# Stepwise mutation of a minibinder against Danio DnaJ subfamily C member 24

The starting design was a 78-residue, two-helix minibinder set against Danio DnaJ (Hsp40) homolog, subfamily C, member 24.

Target: MADYNAPQKDWYLILGACPTDDLQVLKQKYQKLVLMFHPDKQRPDVSEEEAEQHLQRFIDIDQAWKILSNEESRNEYNLQLRACELKQSWPVDAHITLDDMNWDYETECYSYTCRCGGEFILEKDETQEVETVVCCDSCSLSIEVKKGT

Starting binder: GSKIFRKLYRRFFRKIKRSFRQLKRIIRKVIAEAKENGDPEDAAELLKFVFKENIKEIAKIIKRFIRRIIRLFRRRQQ

This is the structural model for those sequences.
């Protein structure tokens, strides 16, 4: 789904791996993390909050492995990272929430005024992400929009 | 009516212009890096990826614009 925008999660970081690691090293790191965070390894006396965090960590580890263990999807992810780095000359000017933006019912989008006089426009179907970076339509500034936490 | 259409039209062209500006800038960076210390085949793969993503982005912008224009015309006919 993501074009040459930043991927939502850093799969290498989640595995504690480097982009230069070969598949065997990645597998070893994945297997170690699975043993550590597998739901069957949960202590029965941990809080519900700790159990949920542990489960989320396991889900993230499994997702990272799914992407990085396949040569085609790994290459696609690496190309996405490289394209994002090339695009990243946009400083983030502010961090706001959807509540800070103006909803335009007629055009079905959120808007926020840029200090340059232009606008930051977030389409309704782009609000699925927890955090989104939006670029001004007139200058090189960006804002980061959180989905309401 | 016509004020909403003009707002949609201006936003559409700004998004298209921005998309091509970003593409142009990325192409320049990839070519410059390839000339200095890069592998030409690696640069070609990256450029193909960037072009494909730009085409998808442009298509999305056009689709959204067309959808909104159609909605405007449907409301006027009621």
């Amino acid at each position: 789904m993501a074009d040459y925008n930043a991927p939502q999660k850093d799969w290498y970081l989640i595995l504690g791996a480097c982009p230069t690691d070969d598949l065997q090293v990645l597998k070893q790191k994945y297997q170690k993390l699975v043993l550590m965070f597998h739901p069957d390894k949960q202590r029965p006396d941990v809080s519900e909050e700790e159990a949920e965090q542990h489960l989320q960590r396991f889900i993230d580890i499994d997702q990272a492995w799914k992407i990085l263990s396949n040569e085609e999807s790994r290459n696609e992810y690496n190309l996405q990272l490289r394209a994002c780095e090339l695009k990243q000359s946009w400083p983030v000017d502010a961090h706001i929430t959807l509540d800070d933006m103006n909803w335009d019912y007629e055009t079905e989008c959120y808007s926020y005024t840029c200090r340059c006089g232009g606008e930051f426009i977030l389409e309704k179907d782009e609000t699925q992400e927890v955090e989104t970076v939006v670029c001004c339509d007139s200058c090189s500034l960006s804002i980061e929009v959180k989905k309401g936490t | 009516g016509s004020k909403i259409f003009r707002k949609l039209y201006r936003r559409f062209f700004r998004k298209i212009k921005r998309s091509f500006r970003q593409l142009k800038r990325i192409i320049r960076k990839v070519i410059a890096e390839a000339k200095e210390n890069g592998d030409p085949e690696d640069a070609a793969e990256l450029l193909k990826f960037v072009f494909k993503e730009n085409i998808k982005e442009i298509a999305k912008i056009i689709k959204r614009f067309i959808r909104r224009i159609i909605r405007l015309f449907r409301r006027r006919q009621q």

Every structure and outcome here comes from computational prediction, and none was measured.

Binder K7, R11, R14 and K15 on helix 1, and R64, R68 and R71 on helix 2, paired with target carboxylates, including D104, E108, E119, E123 and D137. Binder I26, L46 and F49 rested on a less polar patch around target Y4, L79, A83 and L86. Each step mutated the baseline, meaning the best design so far.

## Step 1: L46Y + F49M

With L46Y + F49M, the binder was predicted to hold the target far less firmly. On helix 2, L46 had lain against target L79, R82 and L86, and F49 against target E76, L79, Q80 and A83. The variant could not be placed reliably, so its contacts are unknown. Crowding at 46 or loss of the flat ring at 49 may have spoiled the fit. The baseline stayed.

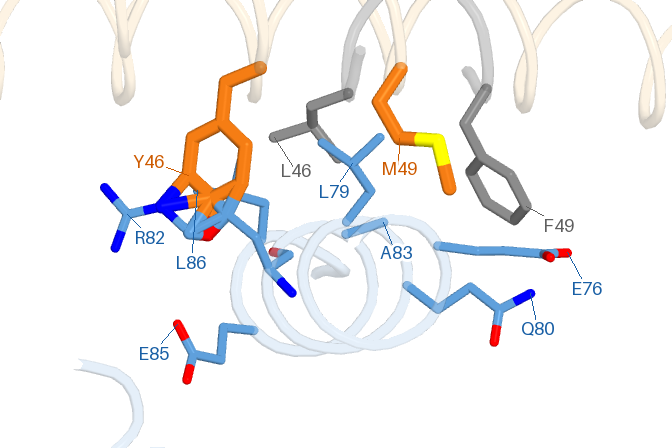
L46Y and F49M near target L79, R82, A83 and L86, with old side chains gray, new ones orange and target residues blue. These views use one predicted model apiece and draw its polar contacts as dashes; the discussion ignores those that don't recur across predictions.

## Step 2: R11E + N54F

R11E + N54F was classed as affinity-lowering in the prediction and was dropped. Binder R11 had formed salt bridges with target D104 and E119 and a hydrogen bond with T107. E11 lost these and placed a negative charge near target E123. On helix 2, N54 had grazed target Y4, while F54 found no lasting partner. Charge reversal against an acidic surface was the likelier cause.

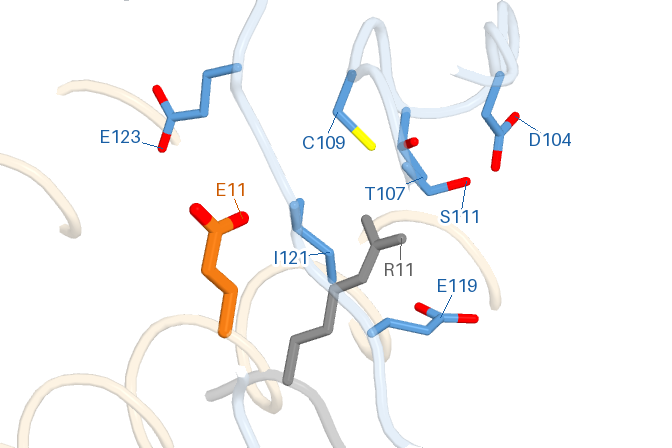
R11E near target D104, T107, E119 and E123.

## Step 3: Q22N + F49Y + K60H + R68K

Relative to the baseline, Q22N + F49Y + K60H + R68K strengthened the modelled association. Binder N22 still touched target W90 and added a hydrogen bond to D3. Y49 kept the phenylalanine's neighbours, and H60 reached target M1, where K60 had lacked a stable partner. K68 retained the salt bridge to target E123 and the bond to the T107 backbone, but lost the bond to E108. No single mutation could be credited, and all four entered the baseline.

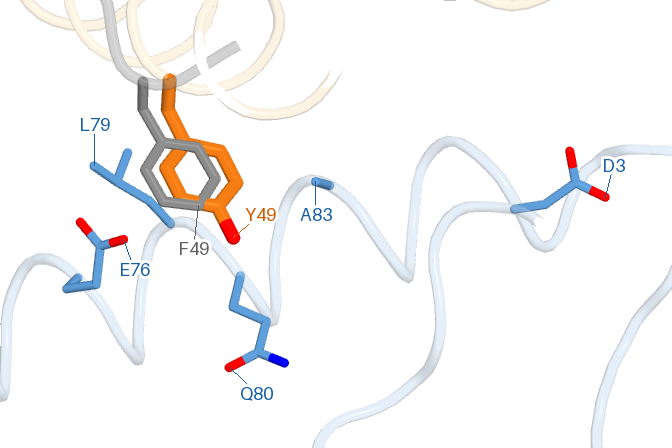
F49Y beside target E76, L79, Q80 and A83.

## Step 4: I4V + D42E

Following I4V + D42E, the target was expected to be bound about as well as by the baseline, which was retained. Binder V4 leaned on target E106 as I4 had. E42 lost the aspartate's salt bridge to target R82, but binder E33 picked one up, perhaps compensating.

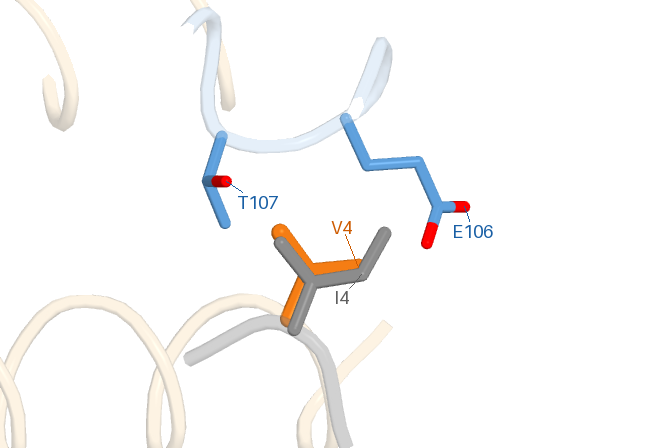
I4V beside target E106 and T107.

## Step 5: R14K + R18L

The prediction for R14K + R18L was an improvement, and both were carried forward. Binder K14 preserved the salt bridge to target D137. L18 gave up the arginine's hydrogen bond to the target C135 backbone but stayed against that residue, suggesting that nonpolar contact sufficed there. Nearby, binder K15 switched its salt bridge from target E123 to E126 and bonded to the I121 backbone.

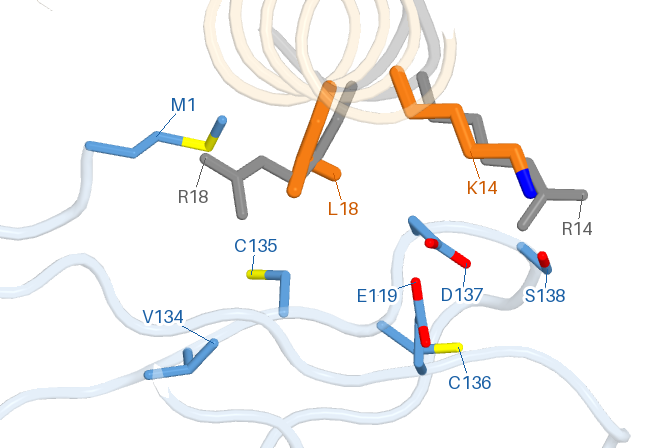
R14K and R18L near target C135, C136 and D137.

## Step 6: I4R + K7R + R64K

With I4R + K7R + R64K, predicted affinity fell, and the baseline stood. Binder R4 stayed against target E106. R7 kept the salt bridge to target D104 and added one to E106, but left T107. On helix 2, R64 had paired with target E123, D125 and E126, whereas K64 reached only D125. Arginine's broad guanidinium group probably spanned this cluster better, although that mutation was not tested alone.

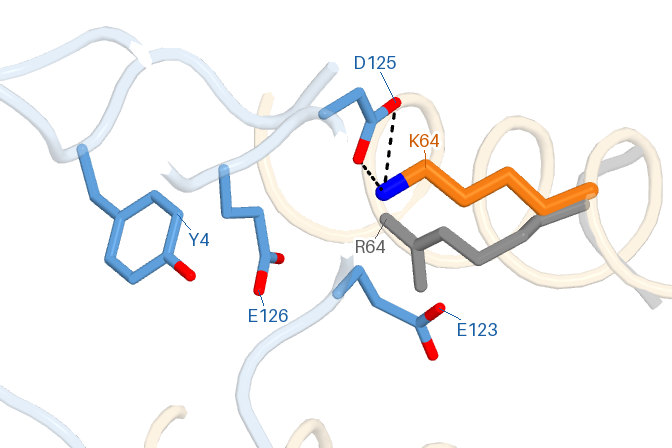
R64K facing target E123, D125 and E126.

## Step 7: I4R + L8N + I26L

Carrying I4R + L8N + I26L, the modelled binder held the target about as firmly, so none was adopted. Binder R4 again lay against target E106. N8 kept the leucine's contact with target T107 and added a hydrogen bond to the E106 backbone. Position 26 traded target K87 and W90 for Y4 and L86, apparently an even exchange.

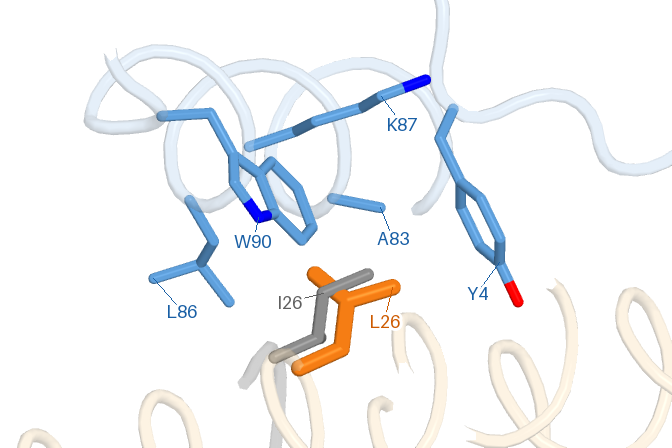
I26L among target Y4, L86, K87 and W90.

## Step 8: K29A + D42N

K29A + D42N came out as affinity-preserving in the model, leaving the baseline in place. Binder A29 still touched target L86 but lost the lysine's hydrogen bonds to S89 and the L86 backbone. N42 released target R82, which again paired with binder E33. The original polar contacts therefore seemed dispensable.

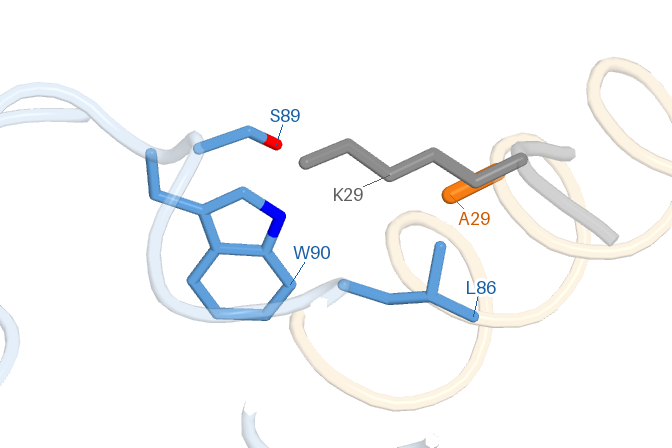
K29A near target L86, S89 and W90.

## Step 9: N22D + I61S + R75K

N22D + I61S + R75K greatly weakened the predicted association and was discarded. Binder N22 had rested on target W90, and binder R75 had paired with target E108, while I61 had no persistent target contact. No trustworthy pose emerged, so contacts could not explain the loss. Added negative charge may have been unwelcome, or serine may have loosened the binder's own helical packing.

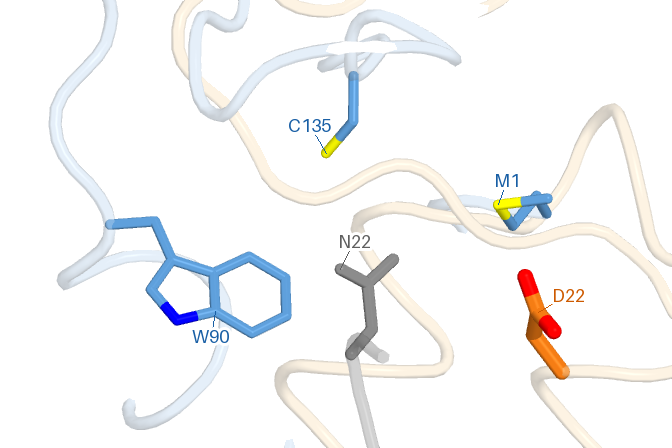
N22D near target M1, W90 and C135, with the variant overlaid on the earlier design's pose.

## Step 10: K15E + L18F

After K15E + L18F, the target was expected to be bound far worse than by the baseline, which stayed. Binder K15 had engaged target I121, E123 and E126, whereas E15 faced E126 with a like charge. F18 left target C135 for M1 and W90. The pose shifted, and binder K7 lost its salt bridge to target D104. Repulsion, the bulkier ring or both could have displaced helix 1.

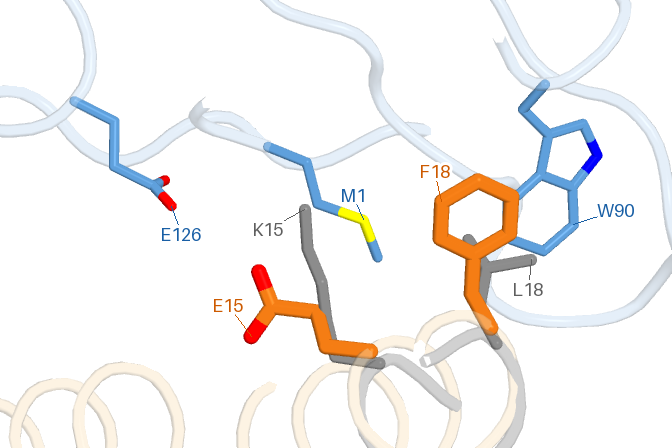
K15E and L18F near target M1, W90 and E126, with the old binder overlaid on the new pose.

## Step 11: S19G + E33D

S19G + E33D amounted to a neutral change in the prediction and was not kept. On helix 1, S19 had only brushed target M1, and E33 target L86. Neither replacement held a contact, consistent with marginal roles. The salt bridges from binder K14 to target D137 and from binder D42 to target R82 also disappeared without evident cost.

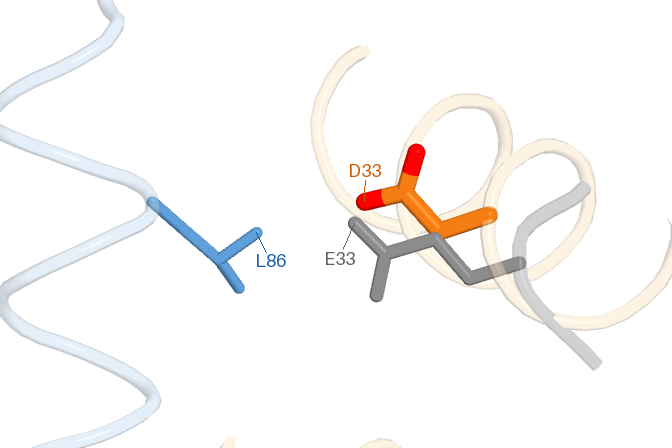
E33D near target L86.

## Step 12: I4R + L18V + V50L

I4R + L18V + V50L raised the computed affinity and became the baseline. Binder R4 now hydrogen-bonded to the backbone of target Y105 and E106, and V18 moved from target C135 to D137. V50 had hardly reached target A83, but the longer L50 settled against Y4 and L86, plausibly filling out the nonpolar patch. I4R had appeared in steps 6 and 7 without a gain, so any benefit from it probably depended on context.

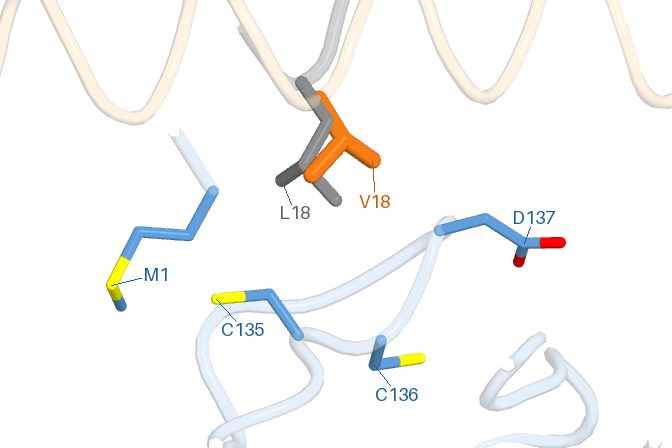
L18V near target C135, C136 and D137.

## Step 13: R11K + K15L + I26M + D42E

With R11K + K15L + I26M + D42E, the binder was predicted to grip less firmly, and the baseline remained. Binder K11 kept the salt bridge to target E119 but lost the one to D104 and the hydrogen bond to T107. L15 still touched target I121 and E123 but could not pair with E126. M26 added target L86 to Y4 and W90, while the already marginal position 42 lost touch with target R82. The thinner polar network at 11 and 15 seemed the likeliest explanation.

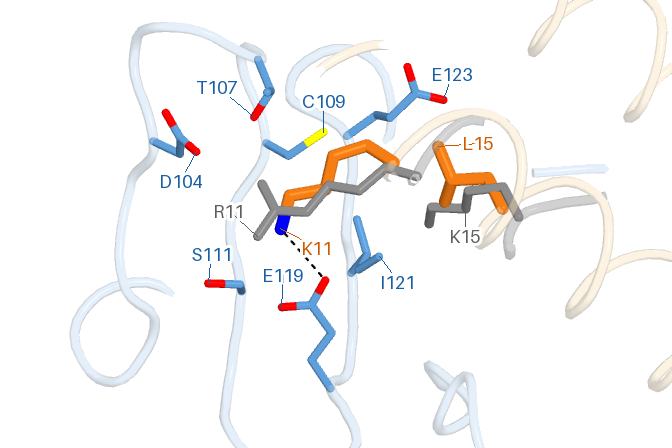
R11K and K15L near target D104, E119, I121 and E123.

## Step 14: L8N + R28K

L8N + R28K was rated affinity-preserving by the prediction and was not taken forward. Binder N8 again added a bond to the target E106 backbone while staying against T107, with no apparent benefit. Position 28 on helix 1 had no regular target partner with either side chain.

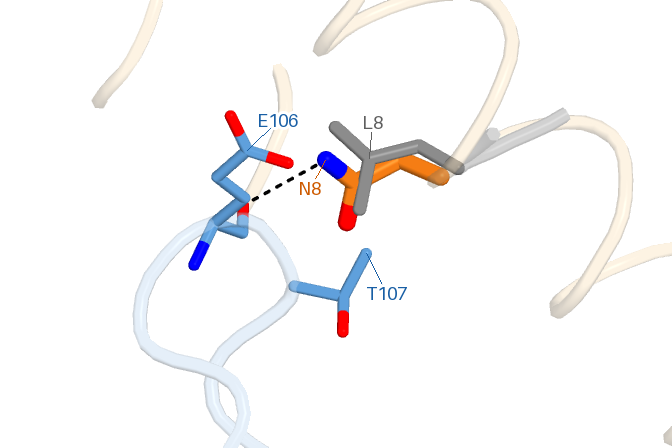
L8N beside target E106 and T107.

## Step 15: K14G + K29D

Relative to the baseline, K14G + K29D sharply weakened the modelled association and was rejected. Binder G14 lost target D137, and D29 left target L86 and S89, only skimming W90. The pose moved, taking binder K7 away from target D104 and E106. The contacts of both lysines had proved partly dispensable in steps 8 and 11, so helix destabilization by glycine or the added negative charge may have mattered more.

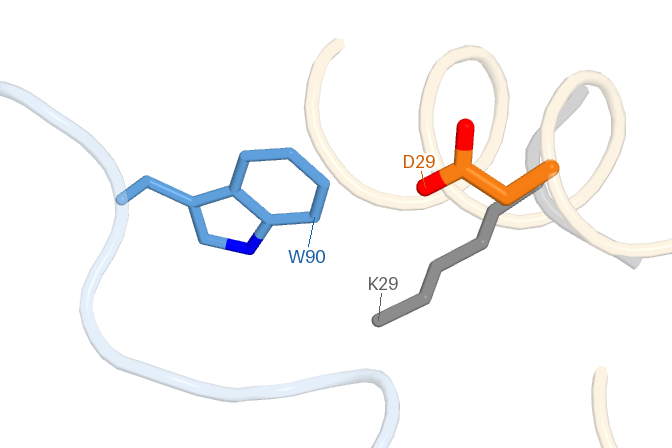
K29D near target W90, with the old binder overlaid on the new pose.

## Step 16: L8N + I26L

Following L8N + I26L, the target was expected to be bound about as well as before, and the baseline held. Binder N8 repeated its bond to the target E106 backbone. L26 kept target Y4 and W90 and gained L86, but binder L50 lost L86, so the packing may simply have been redistributed.

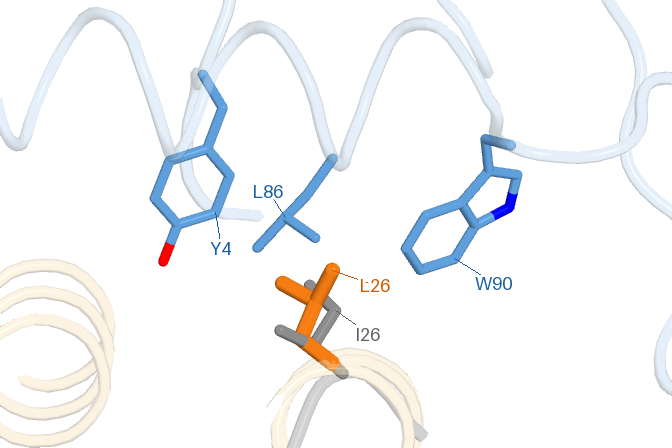
I26L among target Y4, L86 and W90.

## The resulting design and the target's preferences

The best design came from step 12 and carried I4R + R14K + R18V + Q22N + F49Y + V50L + K60H + R68K. It was predicted to bind far better than the start, with a confidently modelled interface.

Final binder: GSKRFRKLYRRFFKKIKVSFRNLKRIIRKVIAEAKENGDPEDAAELLKYLFKENIKEIAHIIKRFIRKIIRLFRRRQQ

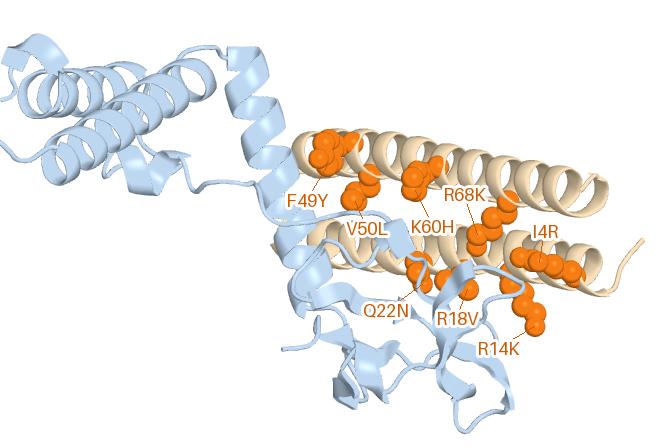
The whole final complex, with the target pale blue, the binder pale orange and side chains that differ from the start as orange spheres.

Because mutations always came in groups, preferences at single positions remain inferences. The predictions favored positive side chains against the target's acidic surface: binder R11 at target D104 and E119, binder K15 at target E126, and binder R64 across target E123, D125 and E126. Binder K7, K14, K68, R71 and R75 extended this network. Arginine looked preferable at 11 and 64, while lysine served at 14 and 68.

They also favored nonpolar packing around target Y4, L79, A83, L86 and W90, using leucine at binder 46 and 50, an aromatic ring at 49, and isoleucine or leucine at 26. A modest aliphatic residue suited binder 18, beside target C135 and D137. Binder positions 8, 19, 28, 33 and 42 tolerated the substitutions tried.

The predictions argued against variants with acidic residues at binder 11, 15, 22 or 29, glycine at 14, phenylalanine at 18, serine at 61, or L46Y + F49M.